The target is a class I SAM-dependent methyltransferase from a Hadesarchaea archaeon.

Target sequence: MVSDRKLELARLYTETARSYSRRYRRIQGEKHDLVLSKLPAGIGRLLDVGCGMGELLAKVGERAKMTVGVDISPGMVRASRGSEVNLIVADADRLPFADGSFDCVVSVTLLQNMPNPEKTVREMKRVVRPGGLVIVTALGKKHPEEELVRIMRSAGLLVRESGRVGEDFYCVCERPGGRCRAVRNHNRYFGPGVTFSDETRGPRHRHDLGLRLRKARL

Starting minibinder sequence: EDPYEQMNKLKKELVRNGFKELAEEMADLIYRAFTPPASMSEEEIRERIEEIRRKMEEAKKKRGE

Every structure and binding effect described here was computed, and none was measured.

Let us begin with the binder carrying Y31T, which was predicted to match the starting design in binding the target. Tyr31, on the binder's second helix, had rested against the target's Ile88, and the much smaller threonine still reached it. Elsewhere, binder Tyr4 lost touch with target Met66, and binder Phe34 with target Arg45. The aromatic ring at position 31 seemed dispensable, but the starting design remained the parent sequence, the best so far and the basis for the next candidate.

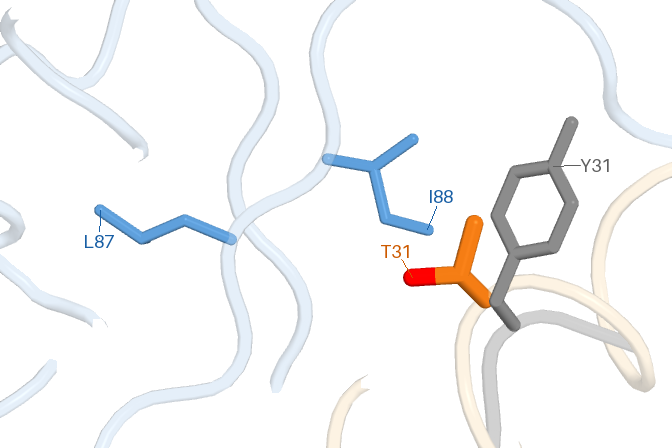
Y31T beside target Leu87 and Ile88, with the old side chain in gray, the new one in orange and the target's residues in blue. Only one of the repeated predictions is pictured each time, with dashes for its possible hydrogen bonds; the description keeps to bonds found in a majority of the models.

The Y4Q/V15R variant bound the target far worse, according to the prediction. Both substitutions lay on the first helix, where Tyr4 had leaned on target Arg45 and Met66, and Val15 on the target loop from Gly82 to Glu84. No reliable bound arrangement emerged. Replacing two packing side chains with flexible polar ones plausibly undermined this helix's fit, though neither can be blamed individually.

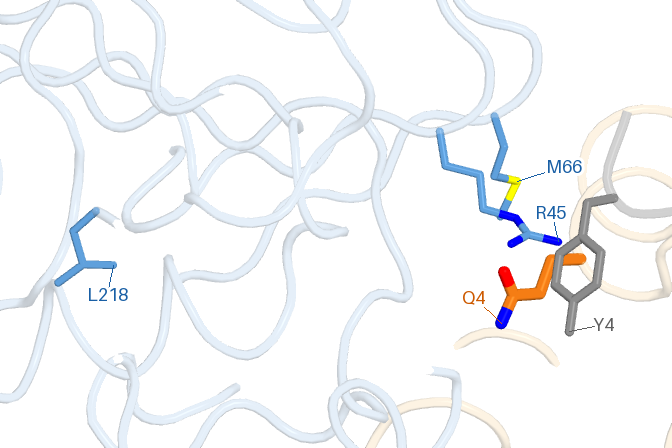
The Y4Q substitution, with target Arg45, Met66 and Leu218.

The M56F variant's predicted affinity for the target was maintained. Position 56 belonged to the binder's third helix, and neither methionine nor phenylalanine made lasting contact with the target there. The added ring apparently had nothing to offer the interface, and it was not kept.

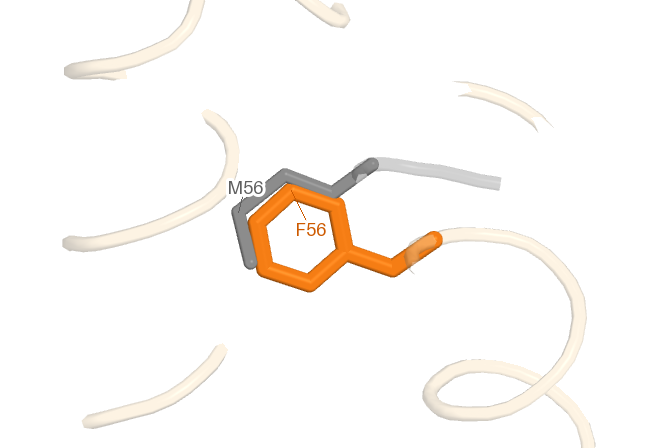
The M56F substitution, with no target residue near enough to draw.

Next came the binder carrying K11M, which was predicted to underperform the parent sequence. Lys11, on the first helix, had hydrogen-bonded to the backbone of target Val85 and to target Asn86. Methionine has a similar reach but no amino group to donate those bonds, which may be why this candidate could not be placed on the target with confidence.

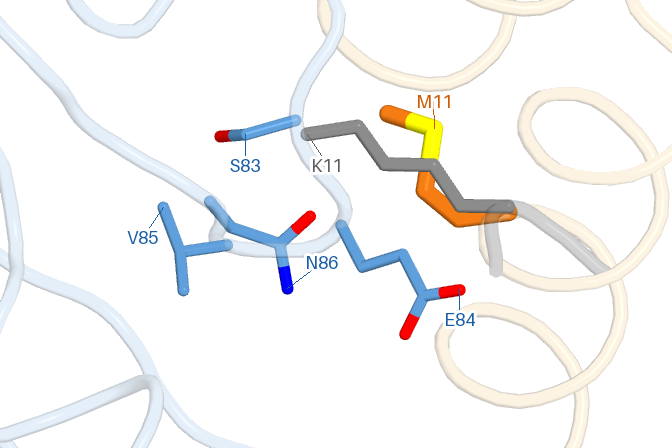
K11M alongside target Ser83, Glu84, Val85 and Asn86.

The E42Q variant bound about as well as the parent sequence in the modelling. This substitution removed a negative charge from the binder's third helix while preserving the side chain's shape. Neither residue engaged the target consistently, so that charge seemed to matter little, and the parent sequence stood.

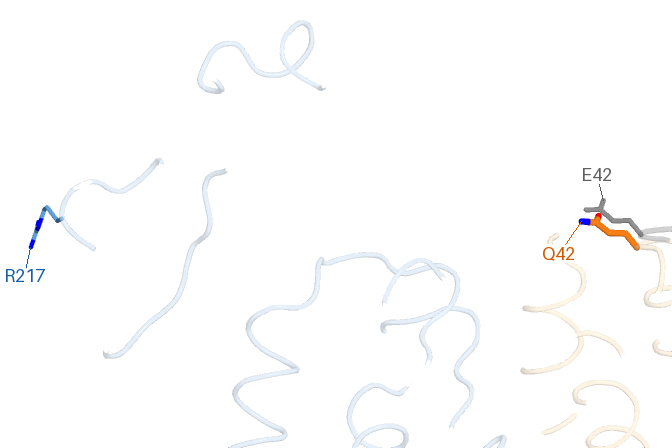
The E42Q substitution, with target Arg217.

The Y4E variant's computed affinity for the target decreased. Like the tyrosine before it, this first-helix glutamate lay against target Arg45 and Met66, and it even added a salt bridge to Arg45. However, the binder shifted on the target. One reading is that a broad ring suited the methionine and the arginine's hydrocarbon stem better than a carboxylate did, and the new charge pair could not compensate.

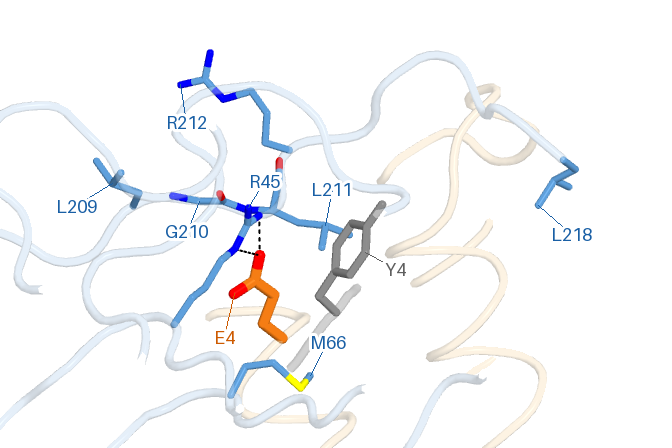
Y4E among target residues including Arg45, Met66, Leu211 and Arg212.

Now consider the binder carrying K12G/R46K, which fell short of the parent sequence in predicted binding. Lys12 on the first helix had lain against target Glu84, whereas Arg46 on the third had no regular partner on the target. The variant's placement was uncertain. Glycine removes a side chain and tends to loosen helices, making K12G the likelier cause, but the two substitutions were never separated.

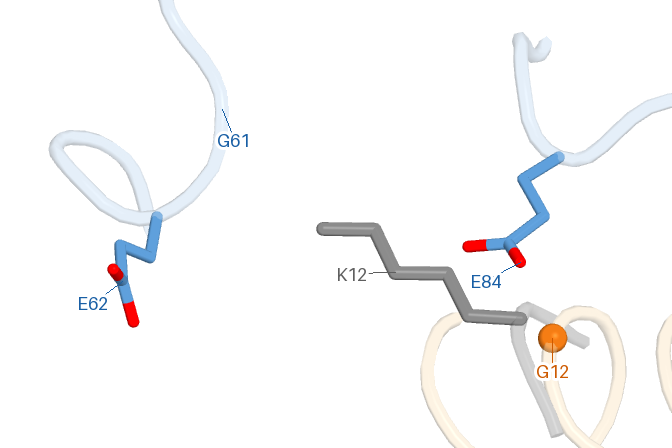
The K12G substitution, with target Gly61, Glu62 and Glu84.

The V15Q/R16K variant was predicted to bind far worse. On the first helix, Val15 had fitted against target Gly82, Ser83 and Glu84, while Arg16 had formed a salt bridge with that same glutamate. No dependable complex was obtained after the change. Both this candidate and Y4Q/V15R put a longer, polar residue at position 15, which hinted that the target loop preferred a compact, nonpolar neighbour, although each carried a second substitution.

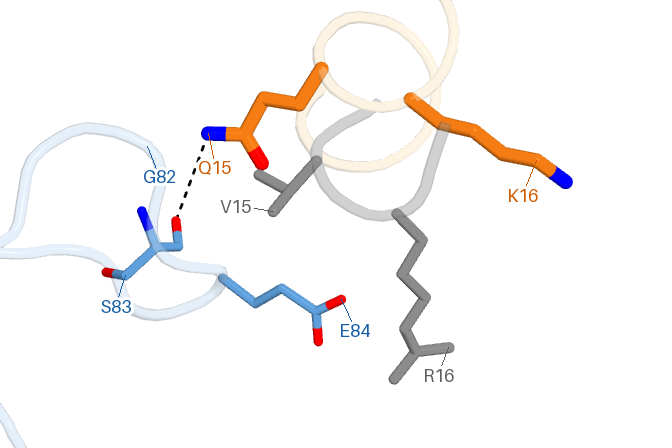
V15Q/R16K next to target Gly82, Ser83 and Glu84.

The P36E variant's predicted affinity for the target increased greatly. Pro36, in the loop after the binder's second helix, had nestled against target Pro96, Phe97 and Ala98, yet the glutamate held no persistent contact at all. The contacts therefore did not explain the gain. Proline restricts the backbone, so its removal may have let the binder settle more comfortably, but that is conjecture. This candidate became the parent sequence.

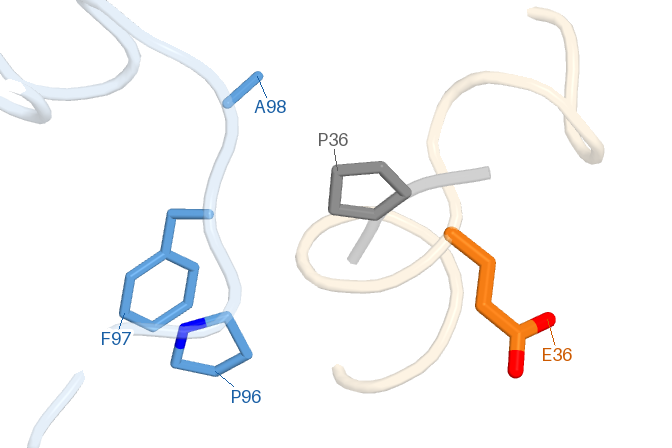
The P36E substitution, with target Pro96, Phe97 and Ala98.

On that background came the binder carrying T35D/P37R, which was computed to underperform its parent sequence. Thr35, at the end of the second helix, had sat against target Pro96, which the aspartate only grazed. In the adjoining loop, Pro37 had brushed target Ala98, and the arginine found no stable partner. Binder Glu36 did gain a backbone-to-backbone hydrogen bond with target Pro96 and a contact with Ala98. Perhaps a charge at position 35 suited this nonpolar patch poorly, though P37R could also have contributed.

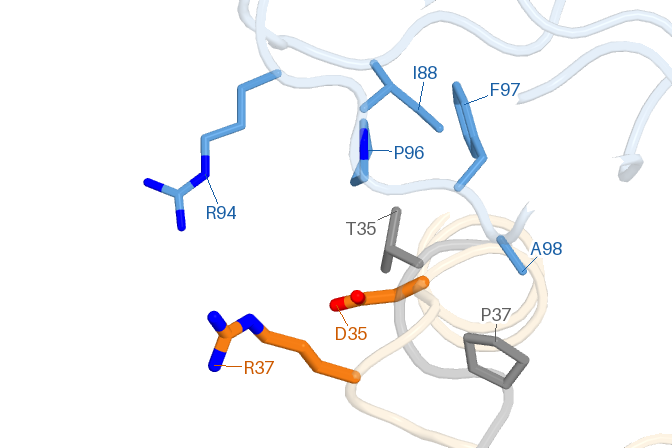
T35D/P37R near target Ile88, Arg94, Pro96, Phe97 and Ala98.

The R16Q/D28E variant bound the target worse, by the prediction. On the first helix, Gln16 still touched target Glu84, but a hydrogen bond replaced the salt bridge. On the second, Asp28 had paired with target Arg81, and the longer glutamate failed to hold that contact despite its identical charge. Losing these charge pairs probably accounted for the decline, in unknown shares.

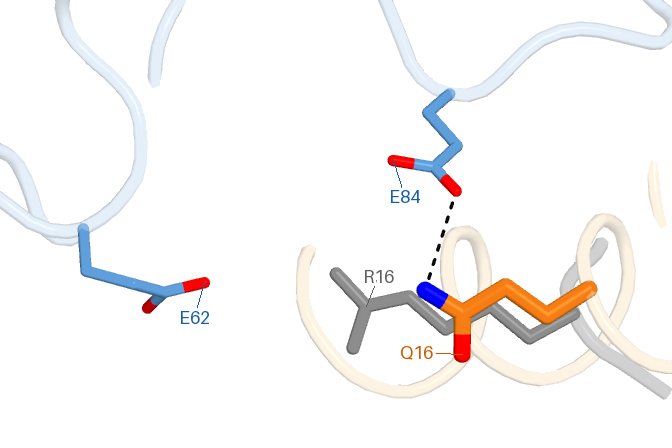
The R16Q substitution, with target Glu62 and Glu84.

The K11A variant's modelled affinity for the target decreased sharply. In the parent sequence, binder Lys11 had donated hydrogen bonds to the backbone of target Ser83 and Val85, and to Asn86. Alanine scarcely reached Asn86, and a salt bridge between binder Asp2 and target Arg45 also disappeared. Since both a long and a short nonpolar replacement had now fared poorly, the lysine's amino group looked like the important feature.

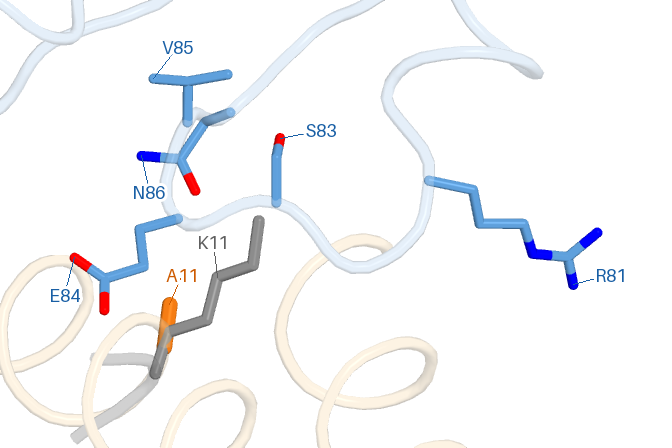
K11A alongside target Arg81, Ser83, Glu84, Val85 and Asn86.

Then there was the binder carrying E13L/Y31T, which was predicted to outperform the parent sequence in binding the target. Position 13, on the first helix, made no sustained target contact as either residue. Thr31 preserved the contact with target Ile88, and binder Tyr4 again parted from target Met66, so the contacts gave no clear reason for the gain. Y31T alone had been neutral, which might point to leucine stabilizing the binder itself, but that comparison preceded P36E, and E13L was never tried alone. Both substitutions joined P36E in the new parent sequence.

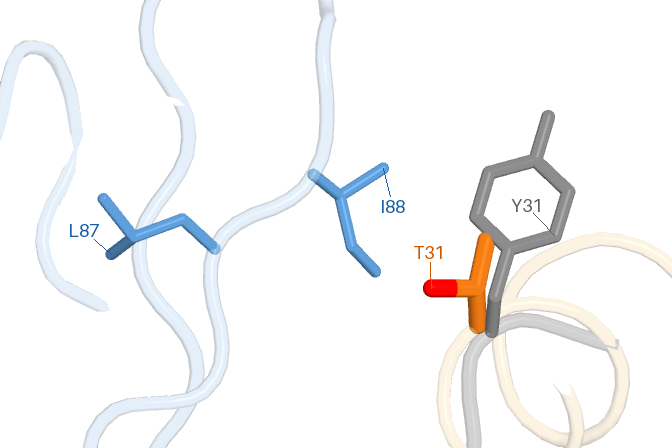
The Y31T substitution, with target Leu87 and Ile88.

The N17K/S41T variant was expected to bind about as well as this parent sequence. Position 17 on the first helix and position 41 in the loop before the third had no enduring target contacts, before or after. Binder Tyr4 regained its contact with target Met66 without evident benefit, and neither substitution was retained.

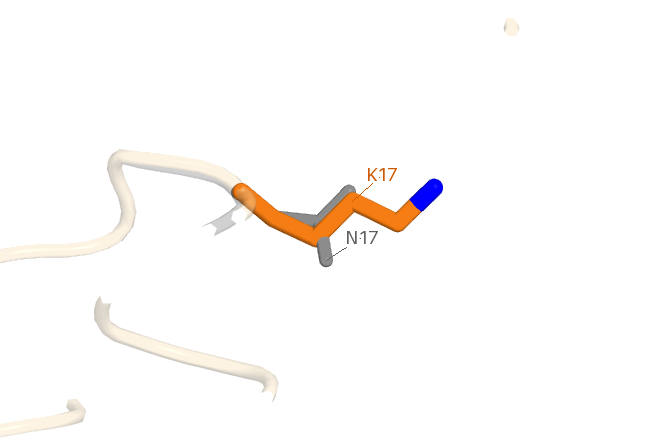
The N17K substitution, with no target residue close enough to appear.

With S41T alone, predicted affinity was maintained. The extra methyl group gave this binder loop residue no hold on the target, although binder Tyr4 once more met target Met66. Set beside the previous candidate, this suggested that N17K had made little difference either. The parent sequence was unchanged.

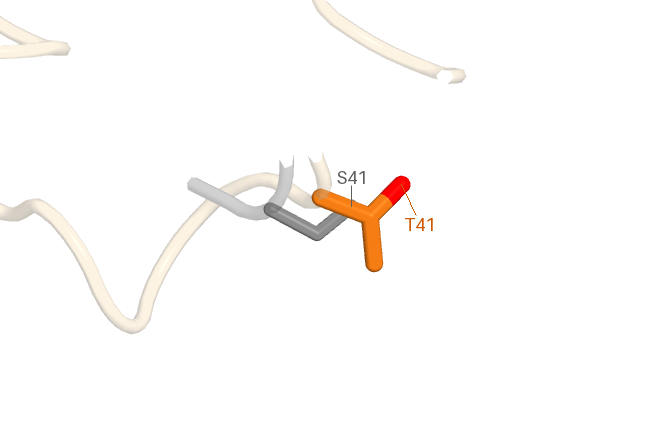
The S41T substitution, with no target residue within drawing range.

Take next the binder carrying E1M/S41T, which matched the parent sequence in computed binding. Neither the binder's first residue nor loop position 41 settled against the target in either form. Binder Arg16 picked up a salt bridge with target Glu62, a reminder that an added contact need not improve a design. These substitutions were not carried forward.

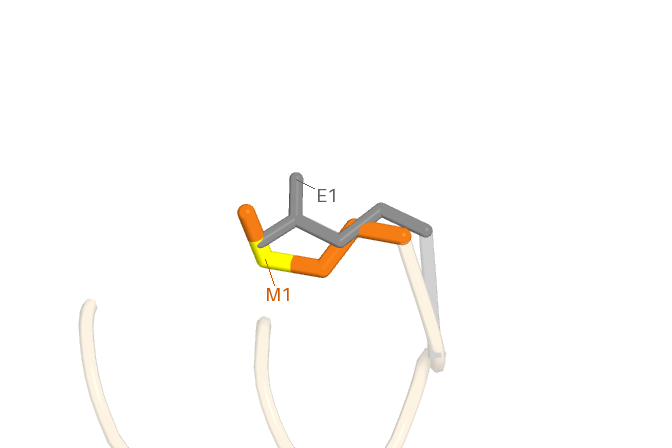
The E1M substitution, with no target residue near enough to show.

The R53E/M56F variant bound about equally to the parent sequence, as modelled. It reversed a charge and added a ring on the binder's third helix, and neither position had a consistent target contact before or after. As with the earlier single substitutions on this helix, the change seemed to be tolerated because it lay outside the interface, and it was not adopted.

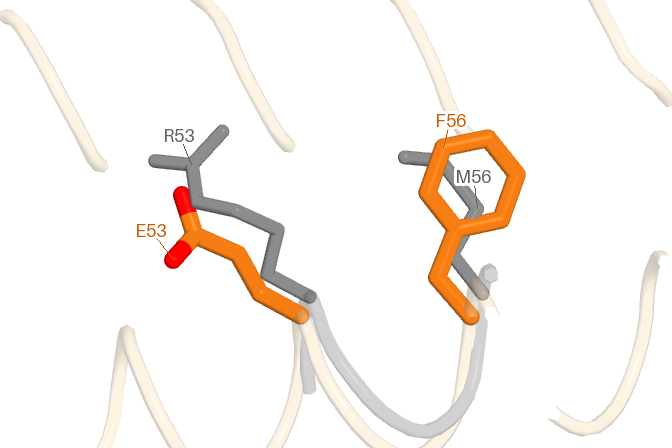
The R53E/M56F substitutions, with no target residue close enough to draw.

The best design overall was therefore E13L/Y31T/P36E, which was predicted to bind far better than the starting design and had a confidently modelled interface.

Final binder sequence: EDPYEQMNKLKKLLVRNGFKELAEEMADLITRAFTEPASMSEEEIRERIEEIRRKMEEAKKKRGE

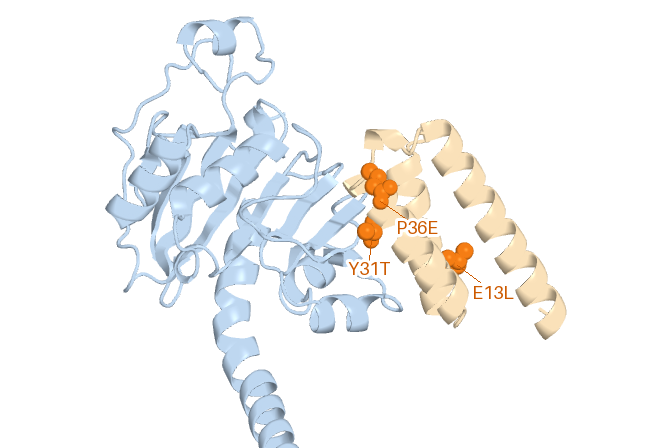
The whole final complex, with the target in pale blue, the binder in pale orange and the E13L/Y31T/P36E side chains as orange spheres.

So what did this target want from a binder? Along the binder's first helix, the predictions favored a lysine at position 11, able to donate hydrogen bonds to the backbone of target Ser83 and Val85 and to Asn86. They also favored tyrosine over glutamate at position 4, against target Arg45. Paired substitutions gave more tentative support to a compact valine at 15, to positive charges at 12 and 16 facing target Glu62 and Glu84, and, on the second helix, to a short aspartate at 28 opposite target Arg81.

Further along that helix, binder Phe34 lay against target Arg45, Met66, Val68, Phe97 and Phe102, while binder Ile30 covered Met66 and Asn86. These two, like binder Asn8 with its hydrogen bonds to target Asn86 and the Lys65 backbone, were never varied, so their importance rested on the modelled structure alone. Threonine sufficed at binder positions 31 and 35, beside target Ile88 and Pro96. The clearest predicted gain came from glutamate in place of proline at 36, and leucine at 13 accompanied another, though neither new residue held a steady contact with the target.

The predictions argued against nonpolar replacements for binder Lys11 and, less certainly, against glycine at 12, long polar side chains at 15, disturbing the salt bridges at 16 and 28, and adding charges at 35 and 37 together. They offered little reward for the changes tried on the third helix or at positions 1, 17 and 41.